# A minibinder against a DinB superfamily protein

The binder covered a surface formed by a short stretch of loop and helix, together with a second loop from much later in the target's chain. The target was a DinB superfamily protein from an unclassified Chitinophaga, possibly a single domain of it, and the binder was an 81-residue miniprotein.

Target sequence: MHYHQLLLSQTQNAYEWANRLIDGIPLDQWDHIPDGIDSNVTWQAGHLLVSYYYHSIMVIAGHQMDVLREVPLKEYGELFTKGTPANTVGKVSAAMLRQHLAIIERKSIGIIETLSEKQLRAPLEPVTPRHPIAHSKLDAIDWNIKHAMWHCGQLAMLKRSINGRLEFAI

Starting binder: MKELDVEKAFKNKEPAELSEDLRIIVEELKQYDYEDEDIVIFKDGEDMKVVFKKPKGYLNLDGEKYEIDYEDLKKVVEKFK

Co-folded model of the target and the binder:
């Protein structure tokens, strides 16, 4: 089995599931923090955006100037990795955040599509701080998938609280 | 490949006069510890803007490639802090 084909398919599936959850919640509800859940859709979508960039773009192929020009990654990093969900309320347009997430997803998939099996086994591009888990590009892409699904669990809880459970049809 | 003269290239420049790309690069580079990092890569499609490996790297500036070292890079970052 080629790791490239599996990683690409699993990345696409993880992004699809995350997007089904966030797109199932109206944009005007994205800031809402439900009682008993210390999170909101704005923070979750933003956190996925910066995590996708870190795990599947920056450590794989370096910083991408086209992304850096279009997506305010410095601001988003501060809001969505260092900041709390409460700190995100009223700070960003949910519509703009969703558009920026799609840009990151397309760039991520595009980069993964170009990788050879040899490149997957290569070390990460240097970053600060060091990646806490991955030792190779394969490891980082694998972690990105797992991390996305981790947050799909949290998004499922948010969705149940706001407007109902996402049903599996399988 | 040319050597960069930071003082000459950026003489009397204010941060607002930098190209958008260079401002973005400088802001990201402020987070790096140059003494401990070997590689910094900024790509623009097939064109790389900055590739840095100790002791030397290069920077694409206005269509020209310059050979740079860590002192050159530090000077650029410090000038526009």
């Amino acid at each position: 089995m080629h790791y490239h084909q599996l990683l690409l398919s699993q990345t696409q599936n993880a992004y699809e599931w995350a997007n089904r959850l966030i797109d199932g919640i109206p944009l005007d509800q994205w800031d809402h923090i439900p009682d008993g859940i210390d999170s909101n859709v704005t923070w979750q979508a933003g956190h996925l955006l910066v995590s996708y960039y870190y795990h599947s773009i920056m450590v794989i192929a370096g910083h991408q100037m086209d992304v850096l020009r279009e997506v305010p990654l410095k601001e988003y990093g501060e809001l969505f990795t260092k900041g709390t969900p409460a700190n995100t309320v009223g700070k960003v347009s949910a519509a703009m955040l969703r558009q920026h997430l799609a840009i990151i997803e397309r760039k991520s998939i595009g980069i993964i599509e170009t990788l050879s099996e040899k490149q997957l086994r290569a070390p990460l591009e240097p970053v600060t701080p060091r990646h806490p888990i991955a030792h190779s590009k394969l490891d980082a892409i694998d972690w990105n998938i797992k991390h996305a699904m981790w947050h799909c669990g949290q998004l499922a809880m948010l969705k149940r609280s706001i407007n109902g459970r996402l049903e599996f049809a399988i | 490949m040319k050597e960069l003269d930071v003082e000459k290239a950026f003489k009397n420049k204010e941060p607002a006069e930098l190209s958008e790309d260079l401002r973005i690069i400088v802001e990201e580079l402020k987070q790096y510890d140059y003494e401990d990092e070997d590689i910094v890569i900024f790509k623009d499609g097939e064109d790389m803007k900055v590739v840095f490996k100790k002791p030397k790297g290069y920077l694409n500036l206005d269509g020209e490639k310059y050979e740079i070292d860590y002192e050159d890079l530090k000077k650029v970052v410090e000038k526009f802090k």

All structures, and all judgments of whether binding rose, fell or held, were computed rather than measured. Each variant was made from, and compared with, the best design so far, called the parent. Mutated positions always belong to the binder.

## The first strand and second helix

The first variant changed I to E at position 41, in the first strand. I41 had packed against target G62 and formed a backbone hydrogen bond with target H63. Predicted binding was about level with the parent, which was retained. The glutamate lost the packing and lay near the like charge of target E125, but the backbone bond survived, perhaps explaining the tolerance.

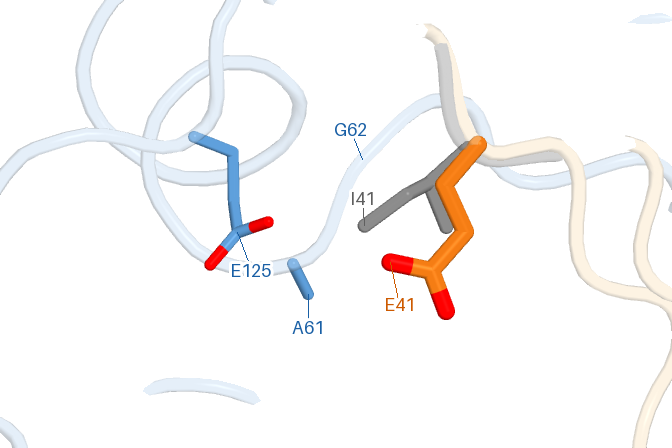
I to E at position 41 near target A61, G62 and E125, with the old side chain gray, the new one orange and target residues blue. Throughout, dashed lines are the polar contacts of just the one model drawn; the text goes by what most predictions agree on, which may be fewer bonds.

The next variant paired E to V at position 28, in the second helix, with D to E at position 72, in the third. E28 had rested on target H63, while D72 had no steady contact. The variant was expected to fall short of the parent and was dropped. It could not be placed confidently on the target, and neither mutation could be singled out.

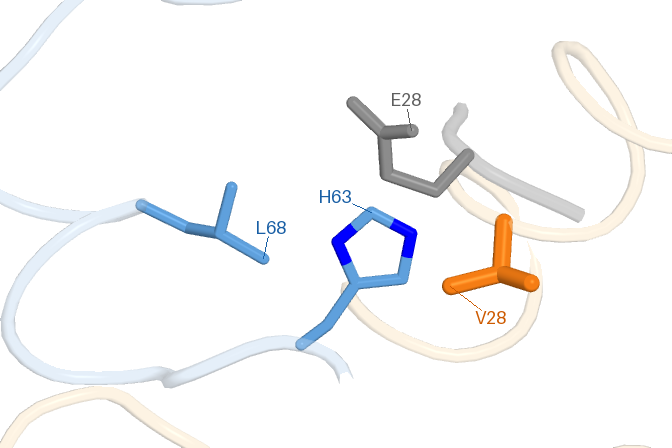
E to V at position 28, overlaid on the parent's pose, with target H63 and L68.

P to D at position 15, a loop site without steady target contact, was then combined with I to E at position 41, the site beside target G62 and H63. The binder likely bound far more tightly, and this became the parent. D15 made no steady contact either, and E41 behaved as before. Since E41 alone had been neutral, the gain presumably required D15, alone or with E41, though the contacts did not explain it.

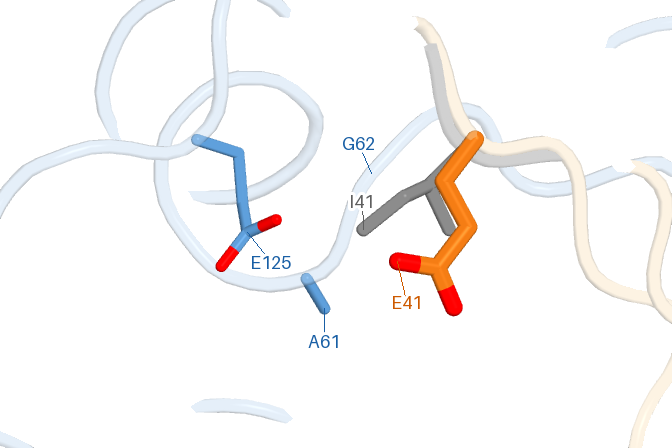
I to E at position 41 with target A61, G62 and E125.

E to V at position 28 was next made alone, where the glutamate now touched target H63 and L68. The change was predicted to enhance affinity and was carried forward. Valine packed on the same residues, and binder Q31 gained a hydrogen bond to the backbone of target L73. A nonpolar side chain plausibly suited L68 better than a carboxylate did. The earlier loss could have reflected E72 or the different parent.

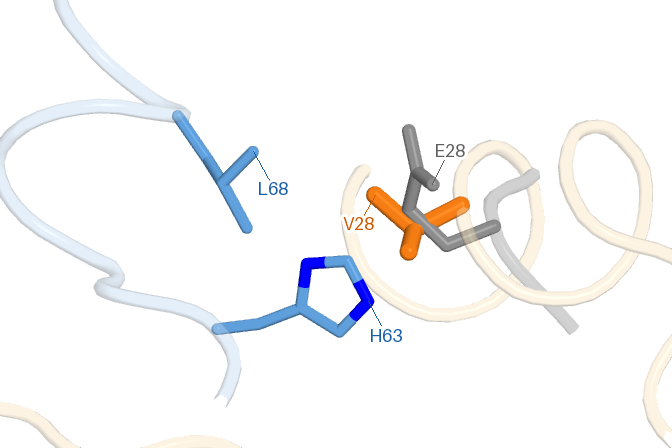
E to V at position 28 with target H63 and L68.

V to I at position 40 enlarged a first-strand residue that only grazed target H63. The prediction was for weaker binding, so valine stayed. Isoleucine also just brushed H63, but other contacts moved. Binder Y32 left target M58 for H63 and T128, E27 stopped packing on target K74, and the Q31 bond disappeared. The extra bulk may have acted indirectly, through the binder's own packing.

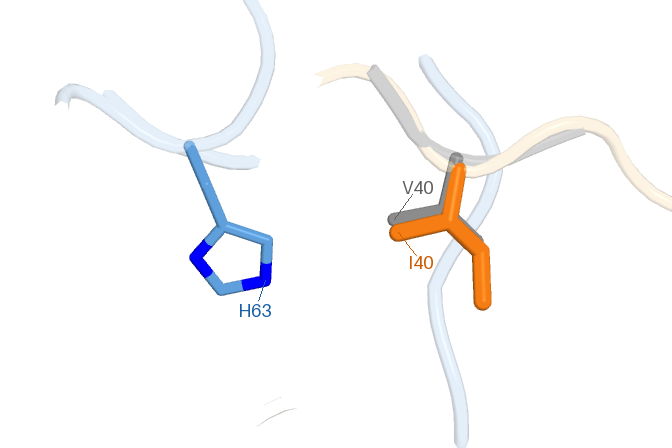
V to I at position 40 with target H63.

## The loops and the strand edge

Y to R at position 32 was paired with D to N at position 38. These loop residues had packed on the target, Y32 against M58 and H63 and D38 against P126. Predicted binding fell far below the parent's, and both were discarded. R32 lay on target V127, N38 had no steady contact, and hydrogen bonds from binder Q31 and Y34 were lost. Both mutations made the loop more positive, possibly a drawback near target R130, but their effects were not separated.

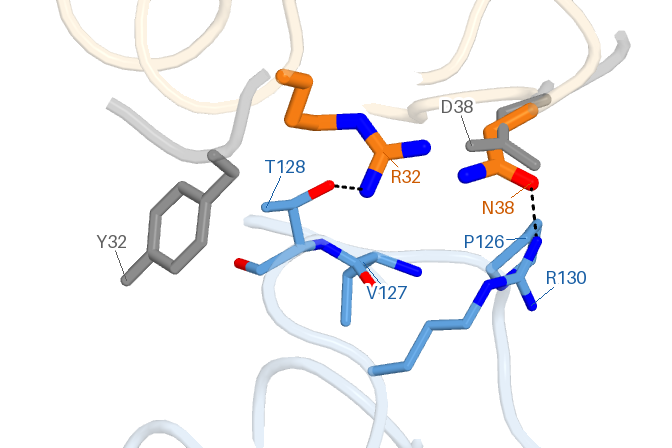
Y to R at position 32 and D to N at position 38, with the parent overlaid on the new pose and target P126, V127, T128 and R130 shown.

D to L at position 44 replaced a first-strand residue that packed on target M65 and formed a salt bridge with target R69. The variant was expected to trail the parent by a wide margin and was set aside. No reliable pose emerged. Leucine can neither pair with arginine's charge nor accept its hydrogen bonds through the side chain, a likely cause.

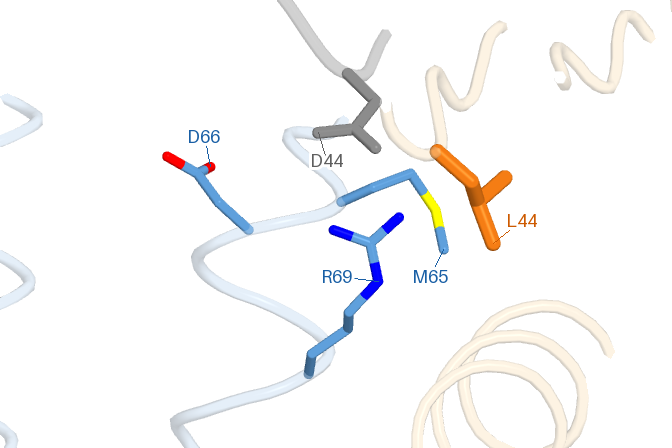
D to L at position 44, overlaid on the parent's pose, with target M65, D66 and R69.

E to M at position 41 removed the charge near target E125, at the residue whose backbone bonded to target H63. The binder likely bound far more loosely, and glutamate remained. Methionine kept the backbone bond and packed on E125, but binder Y32 shifted from target M58 toward H63 and T128, and the Q31 and Y34 hydrogen bonds vanished. Isoleucine had earlier matched glutamate, so nonpolar character alone was an unlikely explanation.

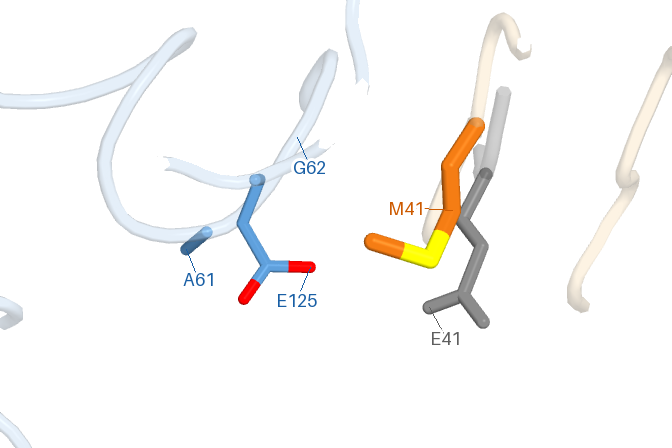
E to M at position 41 with target A61, G62 and E125.

G to L at position 57 added a side chain in the third strand, where glycine had no steady target contact. This was computed to enhance affinity, and the variant became the parent. L57 made no steady contact either. Binder Y32 moved from target M58 onto T128 and P129, and Y34 packed on T128, while the Q31 bond and the packing of E27 on target K74 were lost. Leucine favors strands more than glycine does and may have steadied the fold. The gain also suggested that the Q31 bond was dispensable.

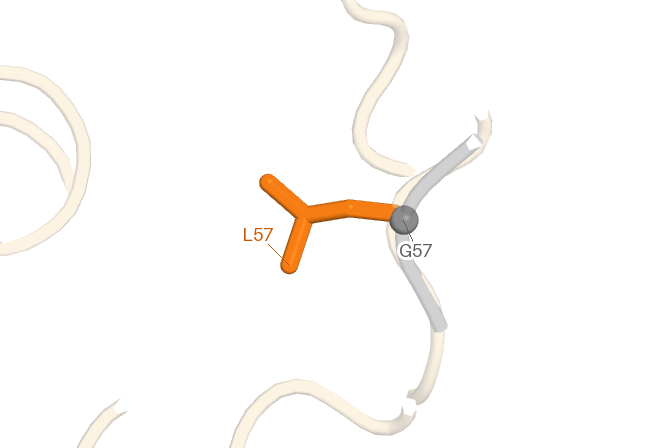
G to L at position 57, with no target residue near enough to draw.

D to Q at position 44 put a longer, neutral amide in place of the aspartate that met target M65 and R69. Binding was predicted to weaken, and the mutation was not kept. Glutamine hydrogen-bonded to R69 and to the backbone of target D66. Its smaller penalty than leucine's suggested that polar contacts partly replaced the salt bridge.

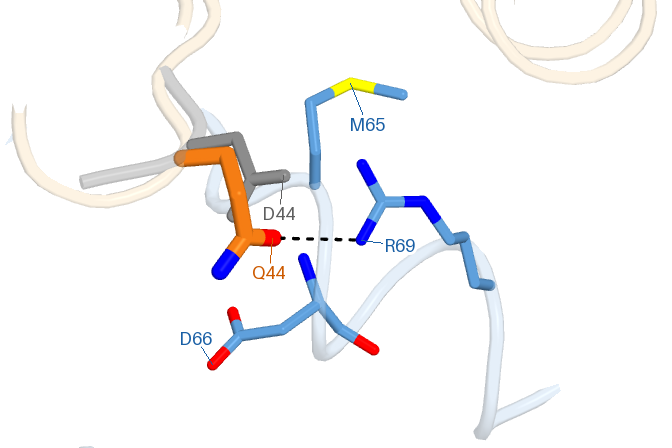
D to Q at position 44 with target M65, D66 and R69.

## Around target H63, M65 and L68, and the neighboring loop

Y to L at position 32 was combined with F to V at position 42. Y32 had covered target T128 and P129, and F42, in the first strand, had lain across target H63, M65 and L68. Modelled binding dropped steeply, leaving the parent in place. The pose shifted: V42 no longer reached L68, and L32 moved onto H63 and L68. Binder Q31 found new backbone partners, but I24 lost L68 and D21 lost M65 and R69. The smaller residue at 42 may have left a gap, although either mutation could have driven the shift.

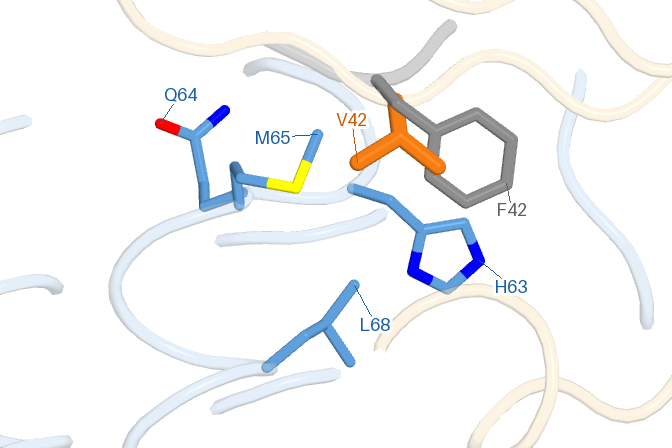
F to V at position 42 with target H63, Q64, M65 and L68.

I to L at position 24 and I to R at position 25 altered the second helix. Both isoleucines had touched target M65, with I24 also reaching L68 and R69. The variant was expected to fall far short of the parent and was abandoned. Its placement was uncertain. A positive charge beside M65 and near R69 was a plausible liability, but the leucine could also have contributed.

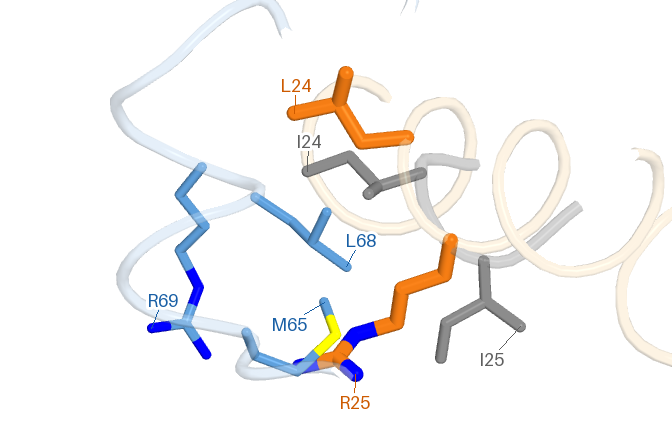
I to L at position 24 and I to R at position 25, overlaid on the parent's pose, with target M65, L68 and R69.

Y to D at position 32 alone removed the ring resting on target T128 and P129. The binder likely bound about as before, and the parent kept its tyrosine. Aspartate made only glancing contact with those residues. The ring therefore seemed nonessential, which cautioned against blaming its removal for the earlier paired losses.

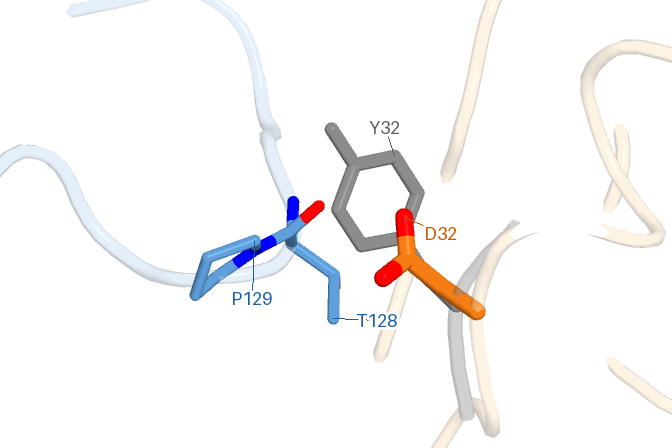
Y to D at position 32 with target T128 and P129.

D to T at position 21 replaced a second-helix residue that packed on target M65 and made a salt bridge with target R69. The change was predicted to reduce affinity sharply and was rejected. Threonine scarcely reached either residue, and binder Y32 lost target P129. As at position 44, losing the charge opposite R69 probably mattered, and threonine is also poorly suited to helices.

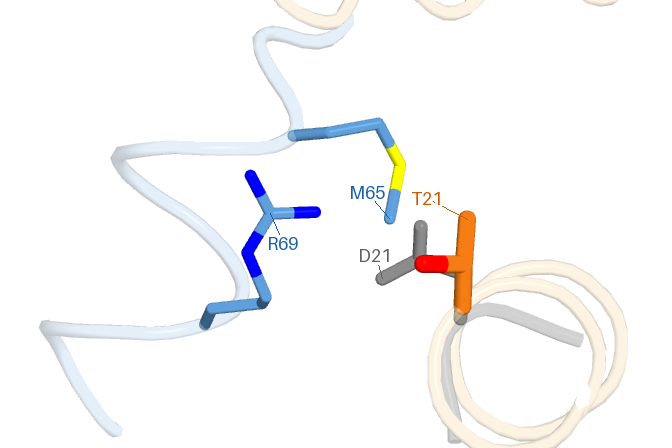
D to T at position 21 with target M65 and R69.

V to I at position 28 was joined with F to N at position 42. Both original residues had packed on target H63 and L68, and F42 also on M65. Binding was expected to weaken greatly, so neither was kept. No dependable pose was found. A small polar amide seemed a poor cover for this largely nonpolar patch, though crowding by I28 could not be excluded.

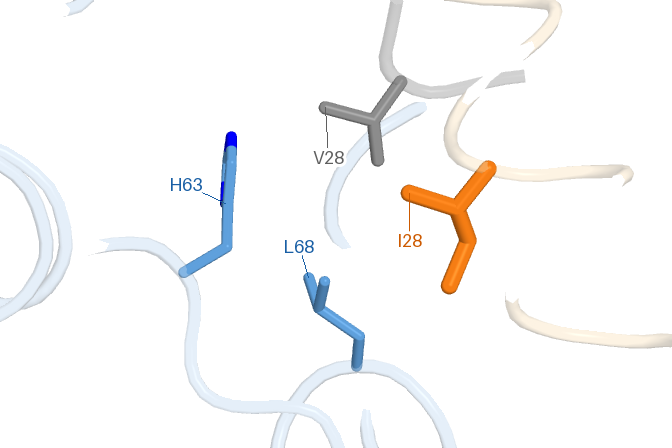
V to I at position 28 with target H63 and L68.

I to R at position 24 accompanied F to Y at position 42. The old residues had shared target M65 and L68, with I24 also touching R69 and F42 touching H63. Computed binding was far below that of the parent, which stood. The complex could not be modelled with confidence. Repulsion between binder R24 and target R69, burial of the tyrosine hydroxyl, or both might have been responsible.

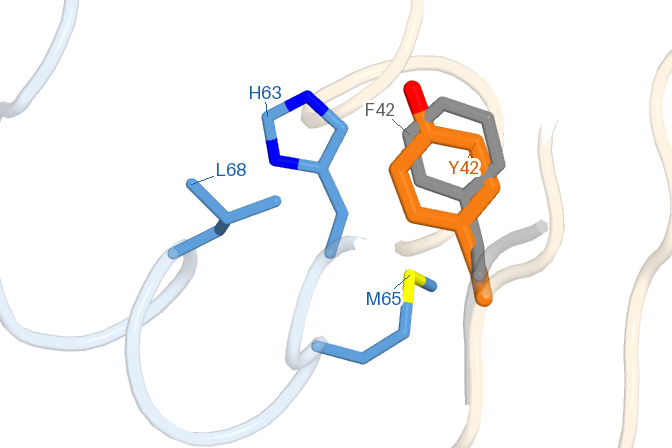
F to Y at position 42 with target H63, M65 and L68.

E to L at position 41 was paired with M to E at position 48, in the second strand. E41 had bonded to the backbone of target H63, while M48 had only skimmed target M65. The variant was expected to bind much less well than the parent and was discarded. The pose moved, L41 lost the backbone bond, and E48 had no steady contact. Binder Q31 gained a bond to target T128, but V28 left L68 and Y32 left T128 and P129. Disturbed strand pairing was a plausible cause, attributable to neither mutation individually.

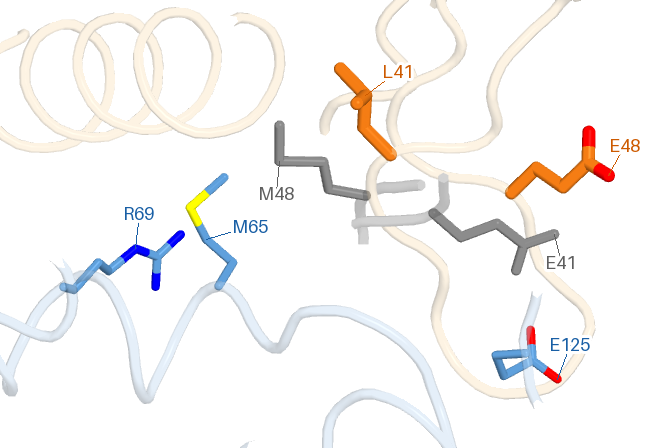
E to L at position 41 and M to E at position 48 with target M65, R69 and E125.

F to H at position 42 exchanged the ring over target H63, M65 and L68 for a smaller, polar one. The binder likely bound far more loosely, and phenylalanine was retained. No pose could be assigned with confidence. Made alone, this mutation suggested that aromaticity was insufficient and that the site needed a large nonpolar surface.

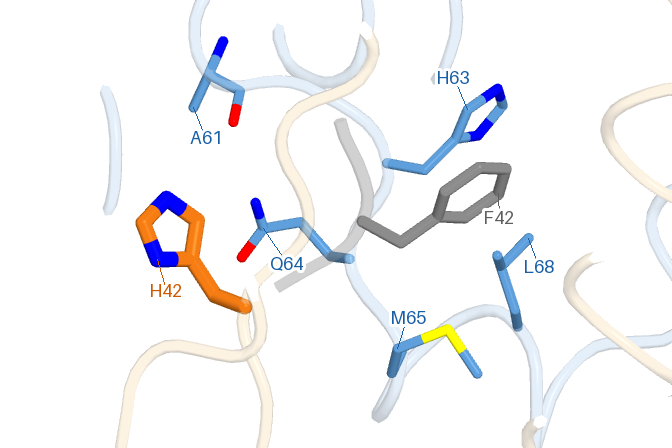
F to H at position 42, overlaid on the parent's pose, with target A61, H63, Q64, M65 and L68.

## The resulting interface

The best design carried P to D at position 15, E to V at position 28, I to E at position 41 and G to L at position 57. Its interface was modelled confidently, and it was predicted to bind far better than the starting binder.

Final binder: MKELDVEKAFKNKEDAELSEDLRIIVEVLKQYDYEDEDIVEFKDGEDMKVVFKKPKLYLNLDGEKYEIDYEDLKKVVEKFK

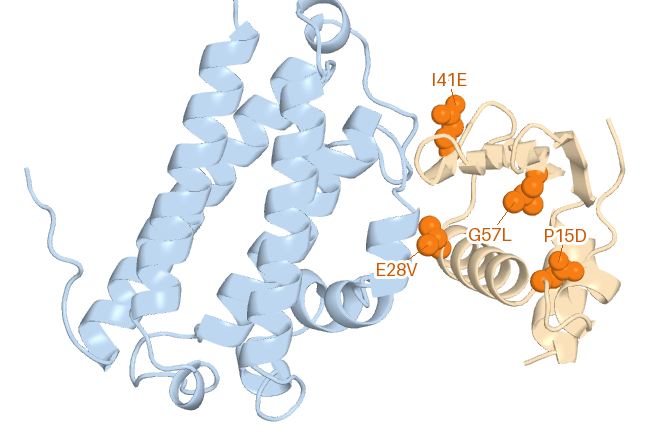
The whole final complex, with the target pale blue, the binder pale orange and side chains that differ from the start as orange spheres.

The predictions favored nonpolar cover for target H63, M65 and L68, supplied by binder F42, V28, I24 and I25. The evidence was clearest for phenylalanine at 42 and valine at 28, since the isoleucines were changed only in pairs of mutations. Target R69 was best met by negative charges at both D21 and D44. Alongside, the backbones of binder residues 41 and 43 paired with target H63 and M65, and glutamate at 41 was tolerated despite nearby E125.

At the rim, binder E27 formed a salt bridge with target K74 and the binder's loop lay against target P126, T128 and P129, where position 32 accepted either tyrosine or aspartate. Away from the target, the predictions favored L57 and, in the company of E41, D15. They argued against removing either charge facing R69, putting a smaller or more polar residue at 42, enlarging V40 or placing methionine at 41, and more tentatively against arginine at 24, 25 or 32.